A nanobody against a CYTH domain-containing protein from Verrucomicrobiales

The target is a CYTH domain-containing protein from Verrucomicrobiales, and the sequence used here may be one domain of it. The binder is a nanobody, a single antibody domain of 121 residues that reaches its target mainly through three loops, CDR1, CDR2 and CDR3. Every structure and every effect on binding described here is computed by a structure prediction model, not measured at the bench. Residues are numbered sequentially along each chain shown.

Target sequence: MPSSLPPLQLRFFCEEPFKGFARIEGIATIEETGVTFEYAMTGSVGTTPKGSVRKHLSFDDIASIELRKHWLSASRFRFRAKSLKAIDSYPTTDPSVFEIEVAQESRTDKPAFAQALRAAFERHLASSSASIMS
Starting nanobody: QVQLQESGGGLVQPGGSLRLSCAASGRIASINLMSWFRQAPGKEREFVAVAWRGDGATFYADSVQGRFTVSRDDAKNTVYLQMNSLKPEDTAVYYCAINARDLSGRSSLYWGQGTQVTVSS

Computed backbone of the complex, before any changes:
Amino acid sequence: MPSSLPPLQLRFFCEEPFKGFARIEGIATIEETGVTFEYAMTGSVGTTPKGSVRKHLSFDDIASIELRKHWLSASRFRFRAKSLKAIDSYPTTDPSVFEIEVAQESRTDKPAFAQALRAAFERHLASSSASIMS
Amino acid sequence: QVQLQESGGGLVQPGGSLRLSCAASGRIASINLMSWFRQAPGKEREFVAVAWRGDGATFYADSVQGRFTVSRDDAKNTVYLQMNSLKPEDTAVYYCAINARDLSGRSSLYWGQGTQVTVSS
Repeated sequence: MPSSLPPLQLRFFCEEPFKGFARIEGIATIEETGVTFEYAMTGSVGTTPKGSVRKHLSFDDIASIELRKHWLSASRFRFRAKSLKAIDSYPTTDPSVFEIEVAQESRTDKPAFAQALRAAFERHLASSSASIMS
Repeated sequence: QVQLQESGGGLVQPGGSLRLSCAASGRIASINLMSWFRQAPGKEREFVAVAWRGDGATFYADSVQGRFTVSRDDAKNTVYLQMNSLKPEDTAVYYCAINARDLSGRSSLYWGQGTQVTVSS
């Protein structure tokens, strides 16, 4: 297990919806049924938003998961939804894709998180196929 | 290709209330978020409040939590900021900022021209 507490977690941010004028920061947690995102807005210097939002994205609603790496900026996980409704209230710019950027403090956790996320998603897909056959 | 029209600023006594409005128009496919920022003289622009599309998730800067309420009327593509219990520290130019997706699918962050709010003691 990684040094972070179970279940596996990754600190993330999203700044594209505000073009960098503000950002969302949070924690993504891999669960058996999907990924839970807990996050809040962070402002520019001198401002800290209160409150948090919890969203659960079921693997049933995910069409694909991609890890995009960039040599000069944070790696990004892209969760492509099967329907627009599945991520309607998420902080997206593409209405079909929820994208999170790996926070610097989670850089060393990224490989383990990516592997665990892929494994959980693949287990879900295999389980769904077995259910259909029964 | 999106136009913003702000209104509702003015002069108010401490403890008073104001309601700001910002209406978006143009070739809009969807509005991802509607938000308010403010900038006091000599200070950096700071986040105030946001309302996201969907189930109405809202966030507030710590300094305004409990006093300000952001809301949106999606039929009018309009965001509101109800400001109660105003303090001299709330004096600033207030800007609406709207992330909207146009009909070609491109998203951009659009800014209003700003409206002055002055809370005088």

In the starting model, the nanobody sits over a largely greasy patch of the target. Target Phe18 is at its center, on a loop with Pro17, Lys19, Phe21 and Ala22. Binder Leu33 (CDR1), Val50 and Trp52 (CDR2), Phe37 (framework) and Leu109 (CDR3) all pack against Phe18, and Trp52 also covers target Ile24 and Pro91. To one side, binder Phe59, late in CDR2, lies on the target strand residues Ala40, Met41 and Val53. Polar contacts ring this core: binder Asn32 and Asn99 hydrogen-bond to the backbone of target Thr92 and Pro17, while binder Arg53, Asp55 and Asp62 form salt bridges with target Asp88, Lys55 and Lys50. This design is the first template. Each round changes one residue of the template, and a variant that ranks better becomes the next template.

The first round changes glycine 54 to lysine, and the variant ranks far worse than the starting design. Gly54 is at the tip of CDR2, where it only brushes target Asp88 and Ser89. With lysine there, the model no longer places the nanobody with confidence. A positive charge near Asp88 might look attractive, so charge does not explain the loss; the likelier problem is a long side chain where there was none. The starting design remains the template.

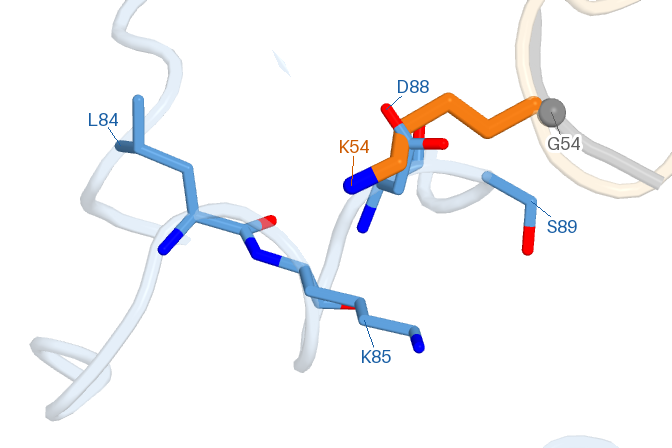
Close-up of glycine 54 to lysine, laid onto the earlier design's pose, with the old side chain gray, the new one orange and target Leu84, Lys85, Asp88 and Ser89 blue. Dashes in these pictures mark polar contacts in a single prediction; some don't hold up in repeat predictions, and the text doesn't count them.

Next comes serine 108 to aspartate, which ranks better than the template. In the starting model Ser108, in CDR3, has no lasting contact with the target; Asp108 comes just within reach of target Lys19. Opposite charges probably help here, though the contact is light. The salt bridge between binder Asp55 and target Lys55 is missing from the new model, yet the variant still comes out ahead. It becomes the template, so Asp108 is carried forward.

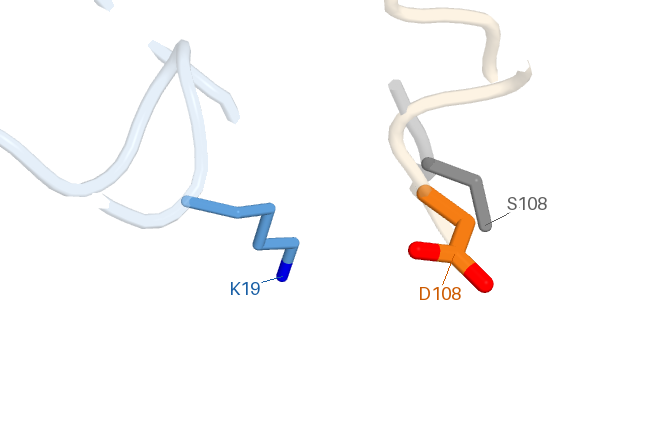
Close-up of serine 108 to aspartate, with target Lys19.

Glycine 54 to lysine is then made on the new template, and it ranks far worse. The glycine still touches target Asp88 only lightly, and the lysine variant again has no reliable placement. The new aspartate at 108 does not make the tip of CDR2 any more tolerant, which fits the idea that bulk is the difficulty. The template is unchanged.

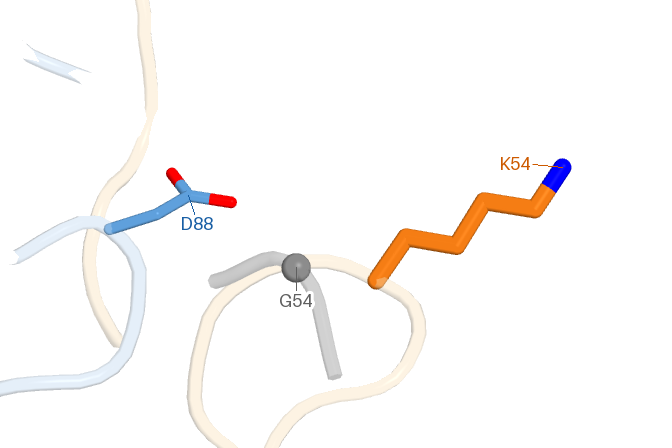
Close-up of glycine 54 to lysine on the second template, laid onto the earlier design's pose, with target Asp88.

Two residues along the same loop, glycine 56 to threonine is predicted to destabilize the complex strongly. Gly56 lies lightly against target Ser89, and the threonine variant loses its defined position on the target. Threonine is small and polar, so it is not an obvious mismatch for a serine; the added side chain may simply not be accommodated, but the contacts alone do not settle it. Glycine stays at 56.

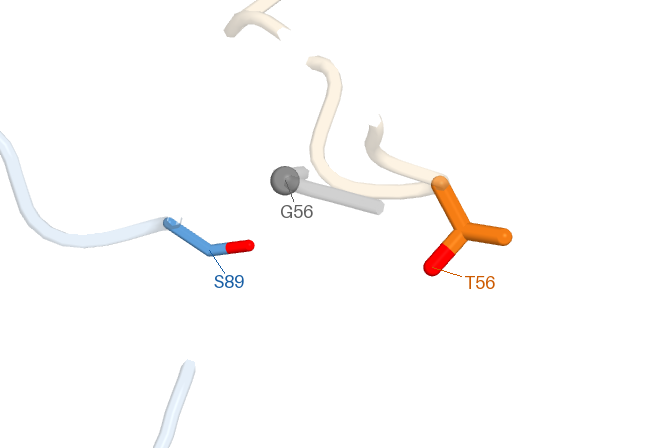
Close-up of glycine 56 to threonine, laid onto the earlier design's pose, with target Ser89.

The following round takes tryptophan 52 to leucine, and the result ranks worse than the template. Trp52 is the broad aromatic of CDR2, spread over target Pro17, Phe18, Ile24 and Pro91. Leucine is also hydrophobic but much smaller and not aromatic, and the model finds no dependable pose with it. The likely reason is that leucine cannot cover so wide a surface. Trp52 is kept.

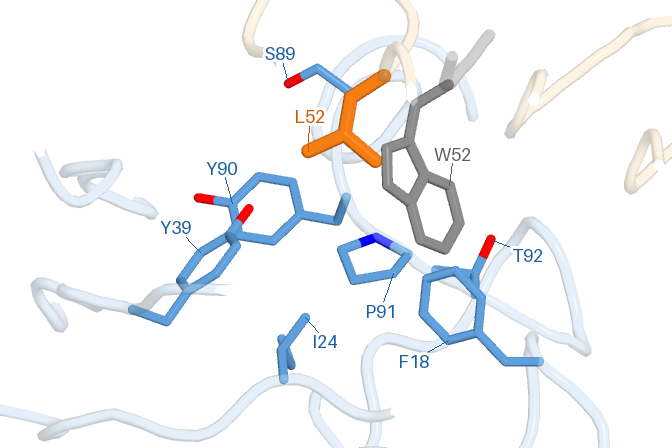
Close-up of tryptophan 52 to leucine, with target Phe18, Ile24, Tyr39, Ser89, Tyr90, Pro91 and Thr92.

At the other end of CDR2, phenylalanine 59 to threonine ranks far worse. Phe59 packs on target Tyr39, Ala40, Met41 and Val53, a mostly hydrophobic strip of strand. Threonine is smaller and carries a polar hydroxyl, so it probably gives up much of that greasy contact, and the predicted placement is lost with it. The template keeps its phenylalanine.

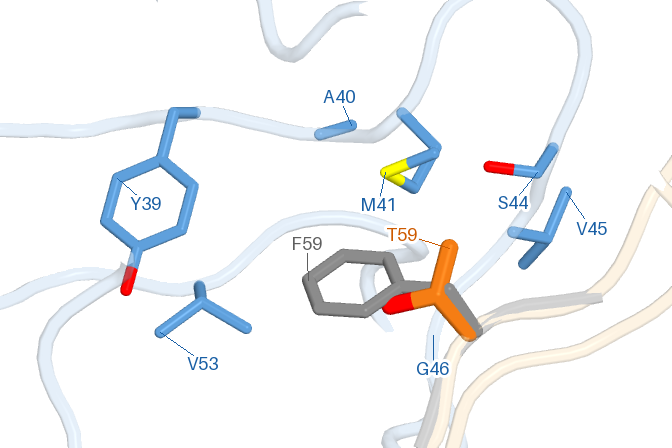
Close-up of phenylalanine 59 to threonine, laid onto the earlier design's pose, with target Tyr39, Ala40, Met41, Ser44, Val45, Gly46 and Val53.

Arginine 106 to lysine, in CDR3, leaves the ranking essentially unchanged. Neither side chain holds any steady contact with the target, and the positive charge is preserved, so a neutral result is what one would expect. A hydrogen bond from the side chain of binder Asp62 to the backbone of target Thr48 appears in this model, without any visible benefit to the ranking. The variant is not adopted.

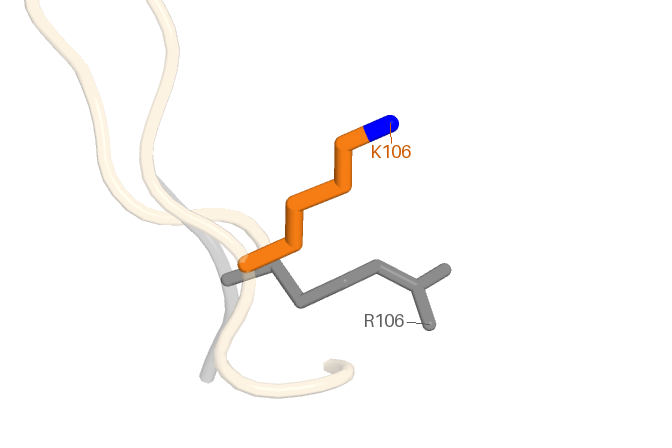
Close-up of arginine 106 to lysine, with no target residue close enough to be drawn.

The chain then returns to position 108, with aspartate 108 to tyrosine, and this variant ranks far worse than the template. Asp108 makes its light contact with target Lys19; tyrosine removes the negative charge and brings a large ring, and no trustworthy pose remains. Losing the charge cannot be the whole story, because the uncharged serine of the starting design was placed well enough. The size of tyrosine is the more probable cause. Asp108 remains.

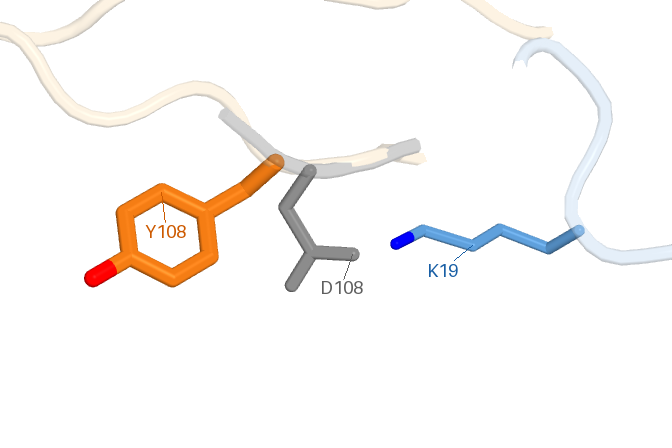
Close-up of aspartate 108 to tyrosine, laid onto the earlier design's pose, with target Lys19.

In CDR1, asparagine 32 to aspartate is predicted to be strongly destabilizing. Asn32 sits beside target Tyr90, Thr92 and Thr93, touching them lightly in the current template. Aspartate is nearly the same size, so what changes is chiefly the charge, and the model can no longer settle on a binding mode. A plausible reading is that a negative charge is unwelcome on this stretch of loop, which has an acidic residue of its own, Asp94, next to Thr93. Asparagine is retained.

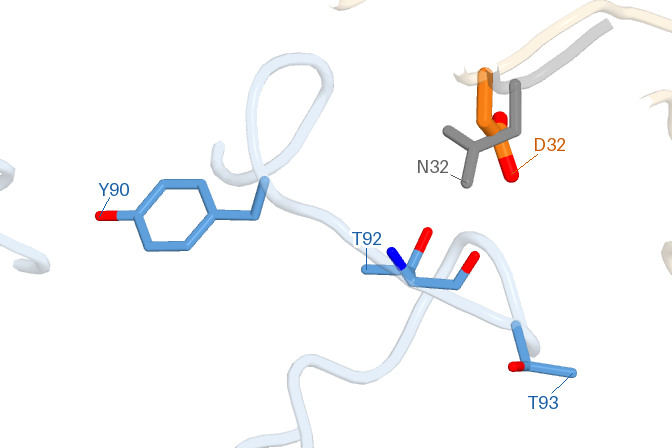
Close-up of asparagine 32 to aspartate, with target Tyr90, Thr92 and Thr93.

Serine 35 to asparagine ranks far worse. Ser35, at the end of CDR1, is a small residue just touching target Phe18, the center of the patch. Asparagine is bigger and still polar, and with it the pose becomes unreliable. Placing more polar bulk beside an aromatic ring is a likely cause. The template does not change.

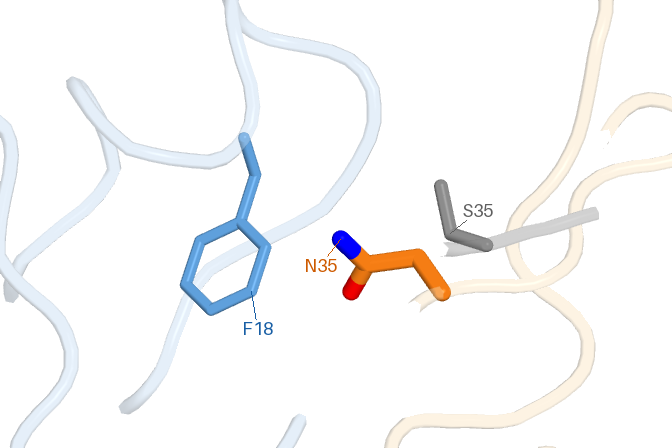
Close-up of serine 35 to asparagine, with target Phe18.

A change in CDR3 follows: asparagine 99 to tyrosine, which ranks worse. The side chain of Asn99 hydrogen-bonds to the backbone of target Pro17. Tyrosine gives up that bond and packs on Pro17 and Thr93 instead, and the salt bridge between binder Asp55 and target Lys55 reappears. Neither gain is enough to offset the change, which suggests that the lost hydrogen bond matters more than the added ring contact. Asn99 stays.

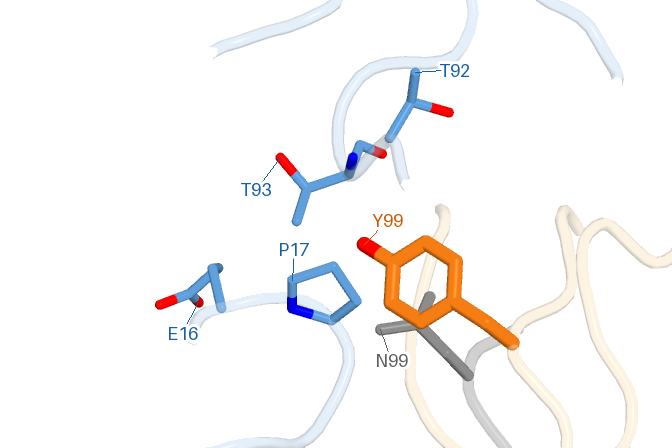
Close-up of asparagine 99 to tyrosine, with target Glu16, Pro17, Thr92 and Thr93.

Position 59 is now varied a second time, from phenylalanine 59 to methionine, and the variant ranks far better than the template. Met59 packs on the same four target residues as the phenylalanine did: Tyr39, Ala40, Met41 and Val53. Methionine keeps the hydrophobic character that threonine lacked, and its flexible, unbranched chain may fit the strip more closely. Still, an identical list of contacts does not explain so large a gain. The template now carries both Asp108 and Met59.

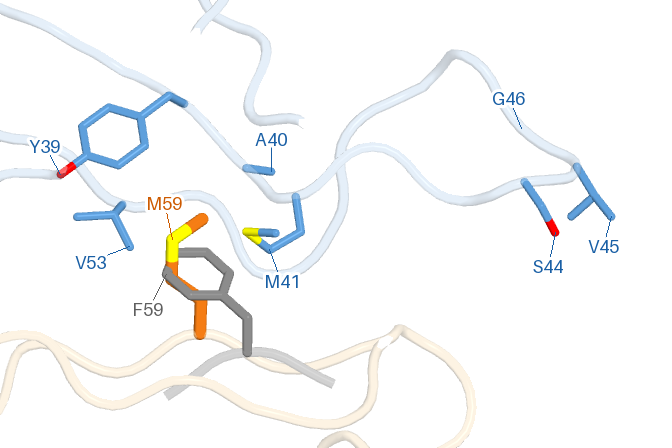
Close-up of phenylalanine 59 to methionine, with target Tyr39, Ala40, Met41, Ser44, Val45, Gly46 and Val53.

On this template, serine 35 to asparagine ranks far worse. The serine has the same slight contact with target Phe18 as before, and the asparagine variant again lacks a convincing pose. Met59 evidently does not make room for a larger polar residue at 35. Serine is kept.

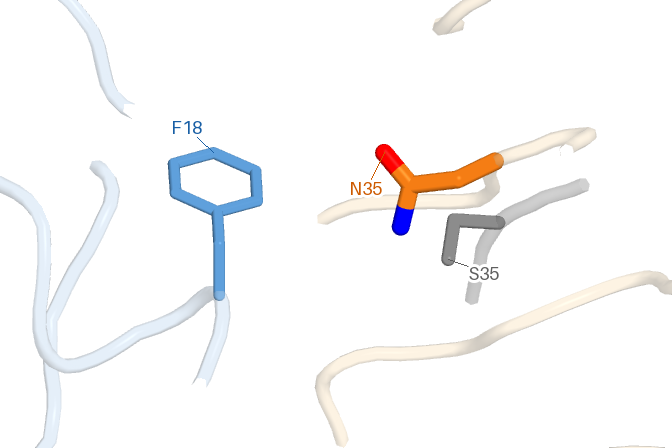
Close-up of serine 35 to asparagine on the template with Met59, with target Phe18.

Glycine 54 to lysine, on the same template, is also predicted to destabilize the complex strongly. Here Gly54 does more than brush the target: its backbone hydrogen-bonds to the backbone of target Asp88. The lysine variant has no well-defined placement, so that bond cannot be counted on. A long side chain may interfere with so close an approach of the two backbones. Glycine remains.

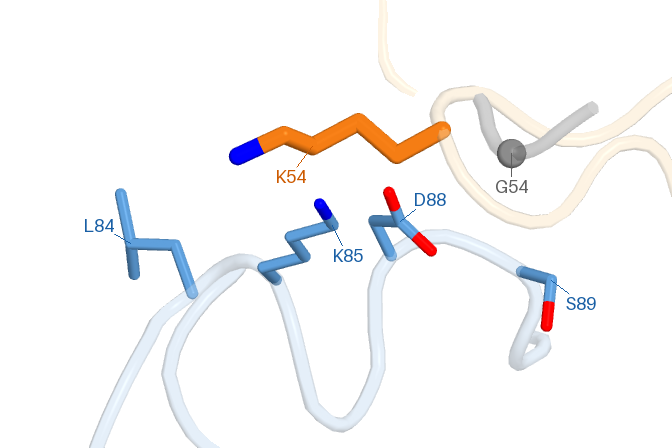
Close-up of glycine 54 to lysine on the template with Met59, laid onto the earlier design's pose, with target Leu84, Lys85, Asp88 and Ser89.

The last round changes serine 35 to methionine, which ranks far worse than the template. Unlike asparagine, methionine does pack on target Phe18, but the whole nanobody shifts. Binder Phe37 and Val50 lose their packing on Phe18, and Met59 loses Tyr39. New contacts form, among them Leu33 on Pro91 and Arg45 on Phe21, without making up for it. Since a polar and a greasy replacement both fail, size is the likeliest common fault at 35.

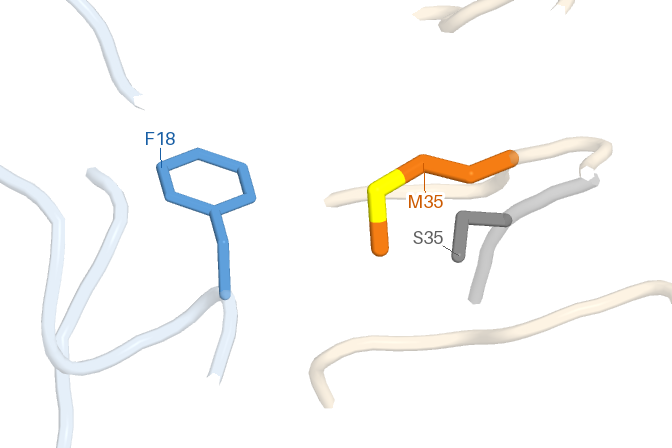
Close-up of serine 35 to methionine, with target Phe18.

The best design is therefore the starting nanobody with two changes, serine 108 to aspartate and phenylalanine 59 to methionine. It ranks far better than the start, and its predicted interface is held with moderate confidence.

Final nanobody: QVQLQESGGGLVQPGGSLRLSCAASGRIASINLMSWFRQAPGKEREFVAVAWRGDGATMYADSVQGRFTVSRDDAKNTVYLQMNSLKPEDTAVYYCAINARDLSGRSDLYWGQGTQVTVSS

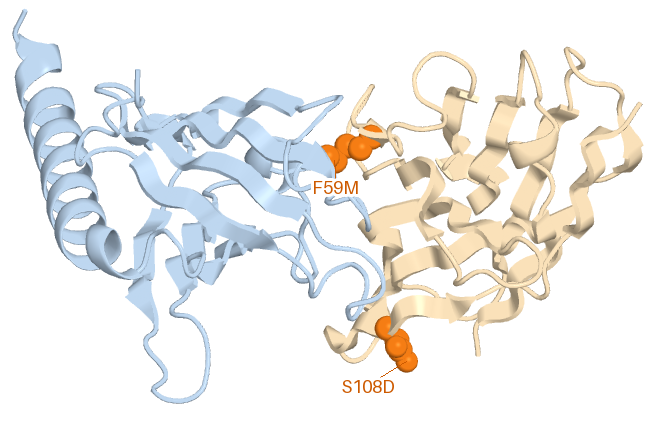
The whole final complex, with the target pale blue, the nanobody pale orange and the side chains that differ from the start shown as orange spheres.

What the predictions favor on this target is a broad hydrophobic face centered on Phe18, with small residues where the chains come close and a few well-placed polar groups at the edge. Position 52 wants a wide aromatic: tryptophan spans Pro17, Phe18, Ile24 and Pro91, and leucine falls short. Position 59 wants a hydrophobic side chain against Tyr39, Ala40, Met41 and Val53; methionine is preferred to phenylalanine by a wide margin, for reasons the contacts do not show, and threonine is strongly disfavored. Leu33, Phe37, Val50 and Leu109 also pack on Phe18 in the final model, but they were never varied, so their importance is inferred from contact alone.

Small residues are favored at 35, 54 and 56. Serine 35 tolerates neither asparagine nor methionine, even though methionine gains contact with Phe18. Glycine 54 refuses lysine on three different templates, and glycine 56 refuses threonine, the only alternative tried there. At the polar positions, asparagine 32 should stay neutral, and asparagine 99 does better keeping its hydrogen bond to the backbone of Pro17 than trading it for an aromatic ring. Near Lys19, position 108 favors a compact negative charge: aspartate outranks serine, and tyrosine is much worse than aspartate.

Some contacts deserve less trust. The salt bridge from binder Asp55 to target Lys55 vanishes in a variant that ranks better and returns in one that ranks worse, so its presence is a poor guide. Position 106 faces no target residue, and swapping one positive side chain for another there makes no difference. Overall, the things to avoid are bulk at the tight spots, a negative charge at 32, and any new contact that costs the packing around Phe18.